Interface edits in a minibinder against a phage DUF559 protein

The target was a DUF559 domain-containing protein from an uncultured Caudovirales phage: MKHDYSAAVRLACRALQIPEPTAEYVFALPRKFRADFCWIPQQIILEIEGGTWIQGRHSRGESDHEKYNLAASLGYRVFRTTPQKVGNLALYHLIKGLL

The starting binder was a 70-residue minibinder: QKIDVSDEEEEEVVDRVVAWIEGDNFEELVRVLKKLSRKGAESVIRGYFSRVGVTLSEEPAALYYEKLVQ

Modelled complex:
Amino acid sequence: MKHDYSAAVRLACRALQIPEPTAEYVFALPRKFRADFCWIPQQIILEIEGGTWIQGRHSRGESDHEKYNLAASLGYRVFRTTPQKVGNLALYHLIKGLL
Amino acid sequence: QKIDVSDEEEEEVVDRVVAWIEGDNFEELVRVLKKLSRKGAESVIRGYFSRVGVTLSEEPAALYYEKLVQ
């Protein structure tokens, strides 16, 4: 069964009274790189690594490098977590300080 | 004034919590958490995360309770 990390992120955001991010946001058109979650006004991306097999275990590393380098060049701050830690409020408290 | 619930009743509460959060109805979530014992409310919170495929391995349900209710 595919896990719906949006549900966990939404509760964490409510708990810390921060706005919910946009899920599955394409941040770099015409390149179609997709952020798992993005606080668009603040250019903050949250990626949950290891949470999906849609691209297999790994695309080729080059695609991941391109994605993150492009996000950085556009001014995004990228936070990474895992399925095991997506409920950790410390992560969202850190993000809250940037909002 | 607090209500204790059986394991079966707890599953029904978790079903409702899933629906409330999906529907952006956090007021009902908070109302139910306030009616339950602290232990029961924390168990419901753990149940919610379990239903969405997340185990609170490093974050206790108590902290979620504090932030959501208090």

The site centred on a target helix bearing A7, A8, L11, A12, A15 and L16, with G87 and L89 alongside and the charged R10, R14 and E20 at one edge. The binder covered target L11 with I21, F26, Y48, F49, Y64 and L68. All structures and binding effects described here were computed, not measured. Each mutant was compared with the parent, meaning the best design up to that point.

Predicted binding by the L29F mutant resembled that of the parent. In binder helix 2, L29 had only grazed target L11. The larger phenylalanine rested against it, but binder I21 lost its own contact with L11, so one contact may simply have replaced another. The edit was not kept.

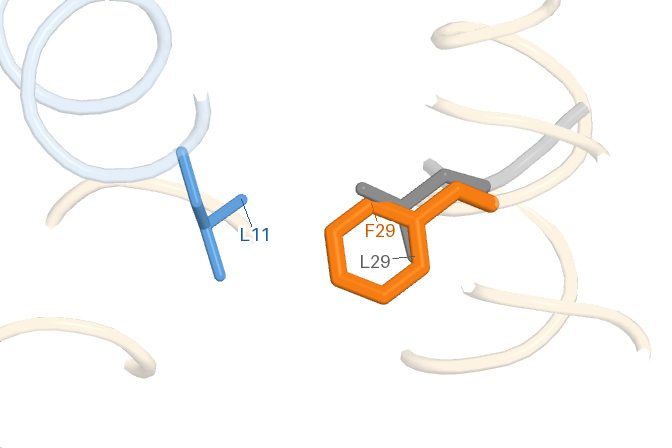
L29F beside target L11, with the old side chain in gray, the new one in orange and the target in blue. These views use one predicted model apiece and draw its polar contacts as dashes; the discussion ignores those that don't recur across predictions.

The I21E+E58D+L68A mutant was expected to bind far more weakly than the parent and was discarded. It could not be placed reliably on the target. In the parent, binder I21 and L68 both lay against target L11, while binder E58 made no lasting contact. Loss of nonpolar cover over L11 was a plausible cause, although the edits were not separated.

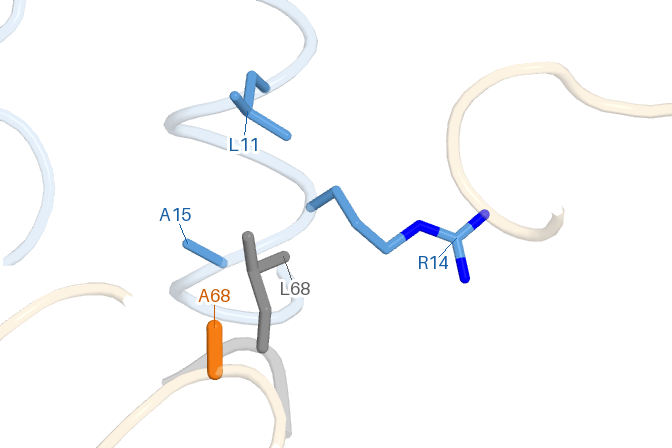
L68A, laid onto the parent's pose, with target L11, R14 and A15.

L68Q appeared to impair modelled binding severely and was rejected. In binder helix 4, L68 had sat against target L11 and A15, and with glutamine no dependable binding arrangement emerged. This single edit suggested that a polar amide was a poor substitute for leucine on that hydrophobic patch.

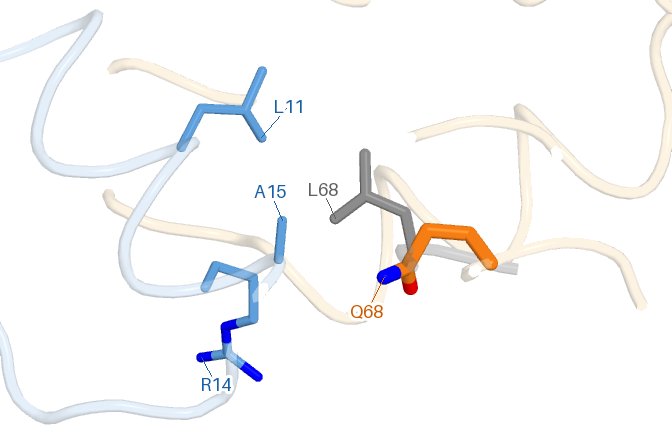
L68Q, overlaid on the parent's pose, with target L11, R14 and A15.

Computed binding by the E58M mutant was close to that of the parent, which was retained. Neither glutamate nor methionine at this helix 4 position engaged the target steadily, which probably explained why removing the charge mattered little.

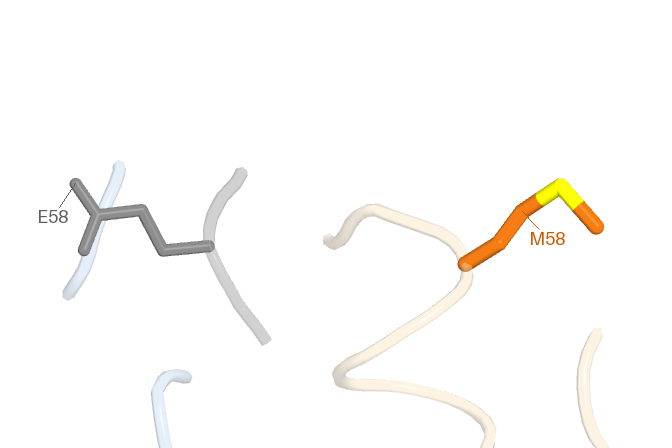
E58M, with the old binder laid onto the new pose and no target residue near enough to draw.

The K67Q mutant was expected to bind about as tightly as the parent. Glutamine in helix 4 lay against target A15 and L16 as lysine had, suggesting that this contact did not need a positive charge. Elsewhere, contacts with target R10 were gained while binder Y48 and F49 lost those with target A7 and A8. The edit was not carried forward.

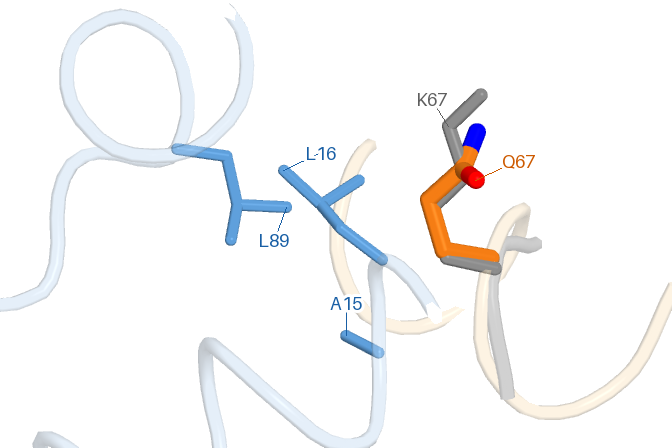
K67Q with target A15, L16 and L89.

E22H+V52Y+Y64F was predicted to weaken binding greatly and was dropped. No trustworthy complex was obtained. Binder Y64, in helix 4, had spanned target L11, A12, A15, G87 and L89 and hydrogen-bonded to the G87 backbone. Phenylalanine lacks the hydroxyl for that bond, but a bulky tyrosine at binder position 52 could also have crowded target A7, and the effect of histidine near target R10 was unknown.

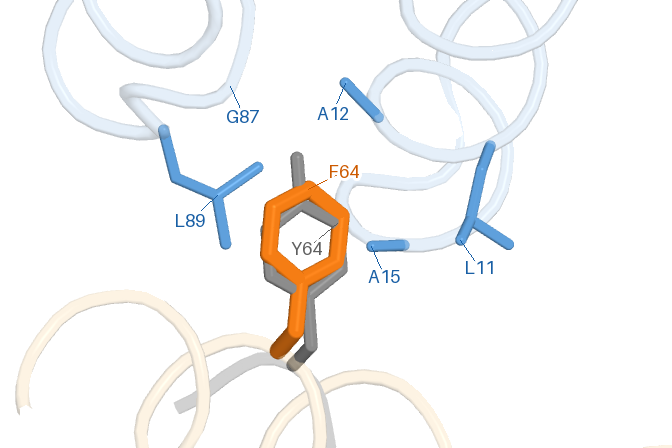
Y64F with target L11, A12, A15, G87 and L89.

Modelled binding by the L56V mutant roughly matched that of the parent, so leucine stayed. The shorter side chain in this binder loop no longer reached target G87, while binder I21, E22 and F26 gained contacts around target A7 and R10. The lost contact seemed either minor or compensated.

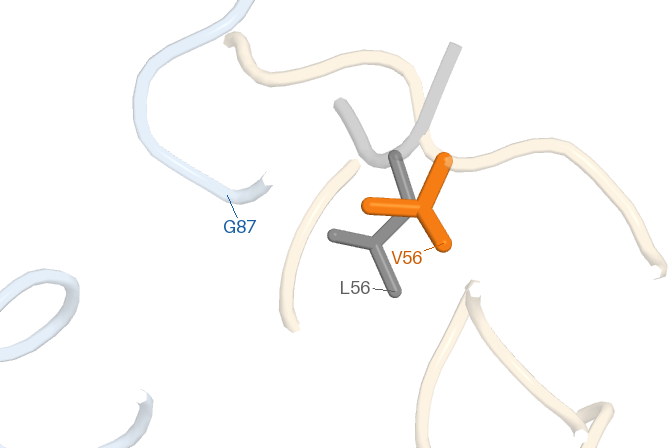
L56V with target G87.

The L68V mutant was expected to bind much more weakly than the parent and was set aside. Its position on the target was uncertain. Valine is nonpolar but shorter than leucine and less favourable in a helix. Together with L68Q, this implied that covering target L11 and A15 required leucine's reach or shape as well as its hydrophobicity.

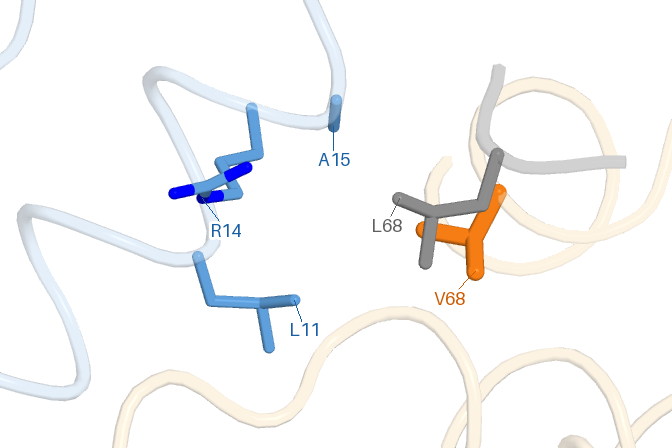
L68V with target L11, R14 and A15.

Y48H+L56Q+Y64H appeared to impair predicted binding and was not adopted. Binder H48 stayed against target A7 and L11 but lost the hydrogen bond to the A7 backbone, and binder Q56 came away from target G87. Binder H64 kept the bond to G87 but no longer covered target A12 and A15. Thinner hydrophobic coverage was a likely cause, though no single edit could be blamed.

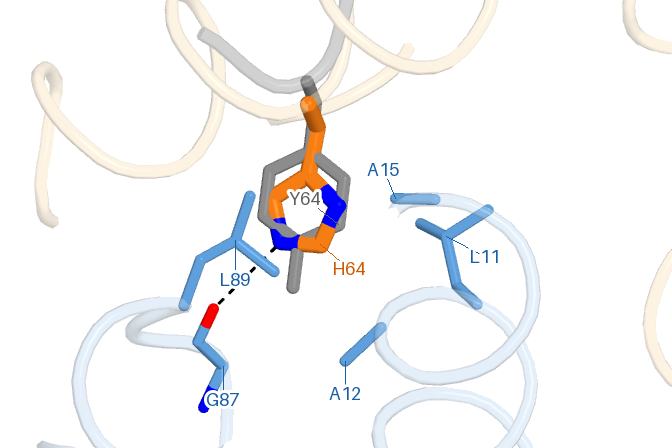
Y64H with target L11, A12, A15, G87 and L89.

Predicted binding by the D24K mutant surpassed that of the parent, and it became the new parent. In the loop after binder helix 1, D24 had formed a salt bridge with target R10 while lying near the like-charged target E20. Lysine paired with E20 instead. Binder I21 also traded its backbone hydrogen bond to R10 for packing, and binder V52 gained a backbone bond to target D4. Relief of the repulsion from E20 plausibly contributed to the gain.

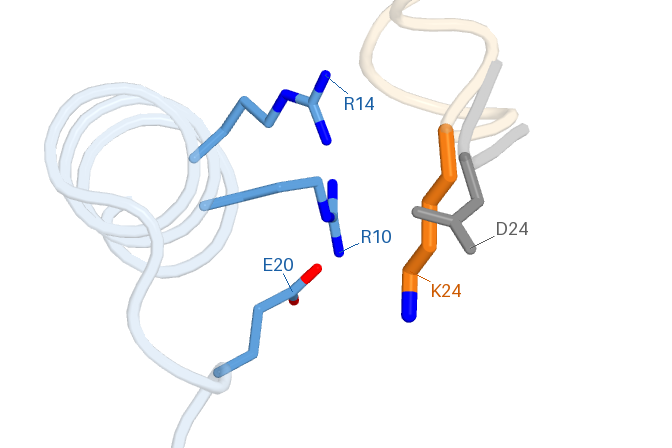
D24K with target R10, R14 and E20.

The E22D+Y48F+T55P mutant was expected to bind more tightly than the parent, and all three edits were carried forward. In helix 1, D22 kept the salt bridge to target R10 that E22 had made in this parent. In helix 3, F48 remained on target A7 and L11 without tyrosine's hydrogen bond, suggesting that the ring sufficed. P55 made no stable contact, though proline may have stiffened the binder loop. The contacts did not clearly explain the improvement.

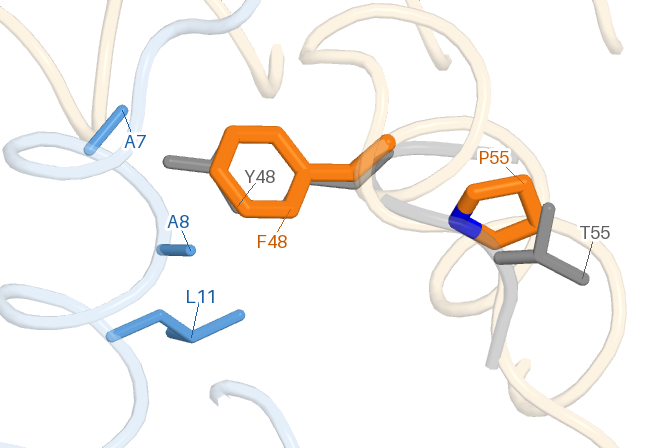
Y48F+T55P with target A7, A8 and L11.

F26W+G53H+Y64L appeared to have little effect on computed binding, and the parent was kept. Of tyrosine's partners, binder L64 retained only target L89. Meanwhile, the larger W26 in helix 2 reached target L11, and the loop histidine at 53 rested against target H3 in place of a backbone hydrogen bond. New packing here and elsewhere may have offset the loss, so Y64 was replaceable in at least this setting.

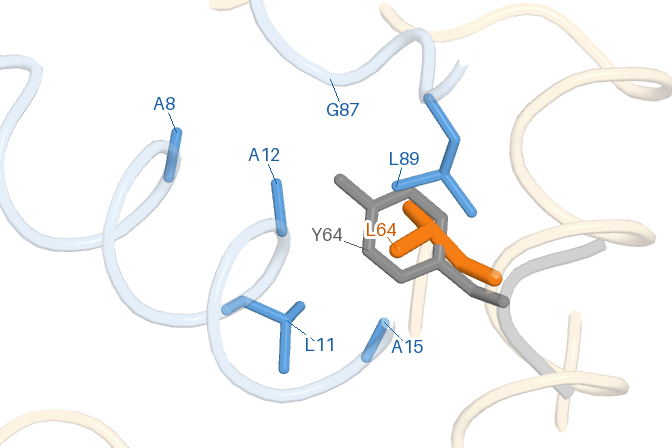
Y64L with target A8, L11, A12, A15, G87 and L89.

Modelled binding by the P60M mutant exceeded that of the parent, which it replaced. Proline in binder helix 4 had only brushed target N88, whereas methionine lay against both N88 and L89. Binder F48 and P55 also gained contacts with target A8 and Q84, respectively. The long, flexible nonpolar side chain probably filled space that proline could not reach.

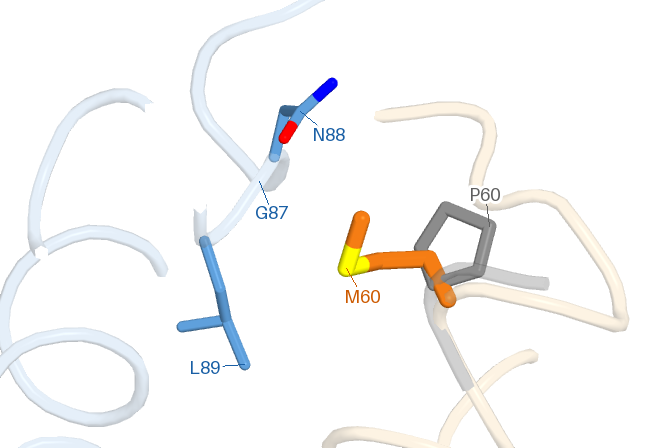
P60M with target G87, N88 and L89.

The K24S+L29V+V52K mutant was expected to bind about as well as the parent and was not kept. Binder S24 gave up the salt bridge to target E20, V29 stayed clear of the target, and K52 in helix 3 leaned on target A7. Either the new contacts compensated, or the earlier benefit of D24K owed more to removing aspartate than to adding lysine.

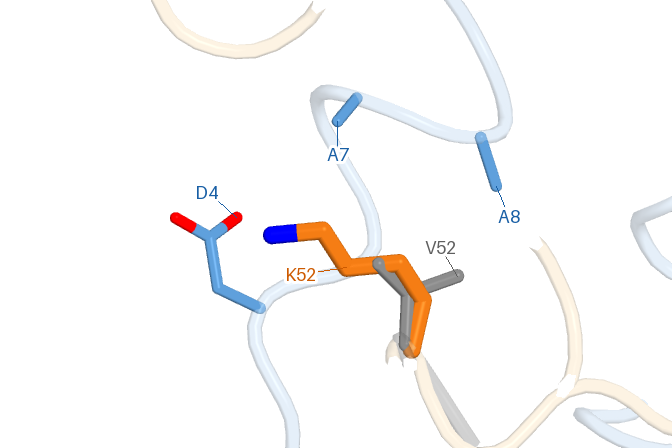
V52K with target D4, A7 and A8.

F26L+Y64L+K67L was predicted to impair binding sharply and was discarded. No reliable placement was found. In the parent, binder F26 had lain along target R10 and R14, and binder K67 against target A15 and L16. Because Y64L had been tolerated in a mutant with tryptophan at 26, losing both aromatic rings may have been too costly, although K67L could also have contributed.

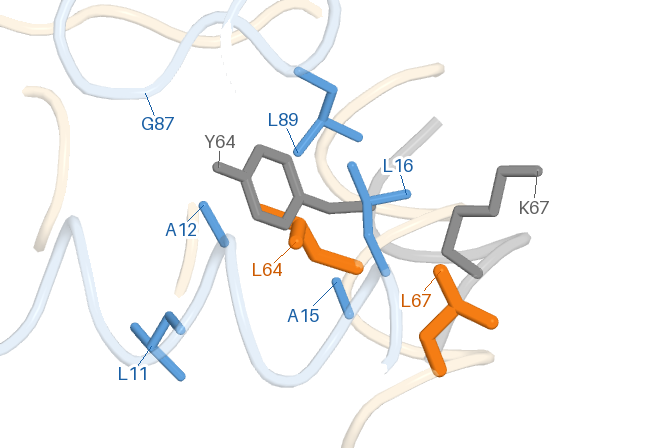
Y64L+K67L with target L11, A12, A15, L16, G87 and L89.

Computed binding by the I21V+K24G+K35R mutant was similar to that of the parent, which remained in place. In helix 1, V21 kept its contacts with target A7 and R10 but lost target L11, which binder F26 picked up. Neither G24 nor R35 of the binder made lasting contact, again suggesting that the salt bridge to target E20 was dispensable.

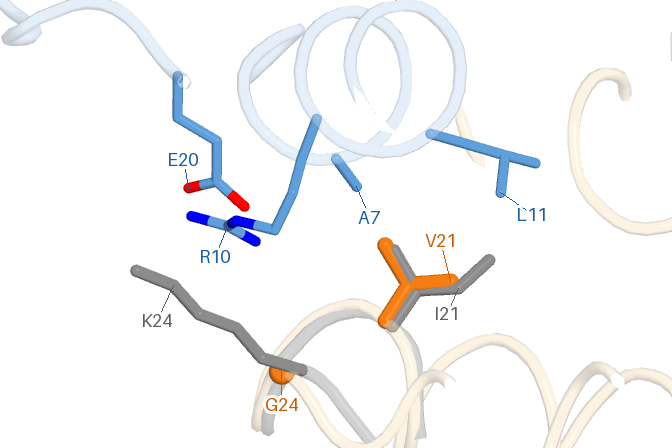
I21V+K24G with target A7, R10, L11 and E20.

The best design overall carried E22D+D24K+Y48F+T55P+P60M and was predicted to bind far better than the starting binder, with a confidently modelled interface: QKIDVSDEEEEEVVDRVVAWIDGKNFEELVRVLKKLSRKGAESVIRGFFSRVGVPLSEEMAALYYEKLVQ

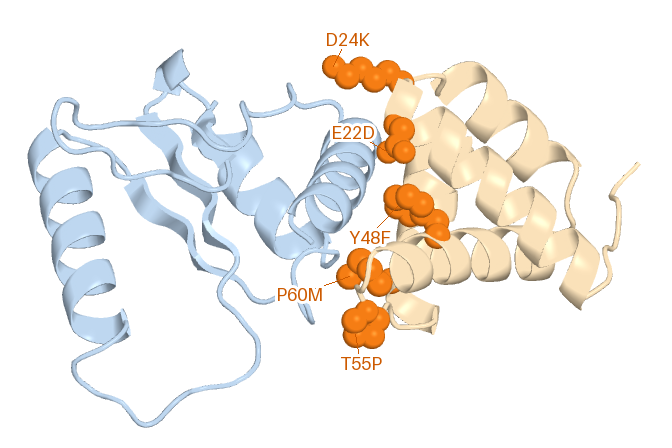
The final complex, with the target in pale blue, the binder in pale orange and side chains that differ from the start as orange spheres.

The predictions favoured broad nonpolar coverage of target L11 and the neighbouring alanines, supplied by binder I21, F48, F49, Y64 and L68. Leucine at 68 was the clearest requirement. Phenylalanine sufficed at 48, while tyrosine at 64 bridged the target helix and the G87 backbone and was replaced without cost only alongside F26W and G53H. Methionine at 60 usefully extended the interface over target N88 and L89.

At the charged edge, the predictions favoured an aromatic residue at binder position 26 against target R10 and R14, and accommodated an acid at 22 paired with R10. Position 24 did better with lysine than with aspartate, and accepted serine or glycine in combined edits. Positions 29, 56, 58 and 67 tolerated the single edits tried. The features to avoid were a shorter or polar residue at 68, aspartate at 24 beside target E20, and combined edits that thinned the hydrophobic cover of the target helix without replacing it.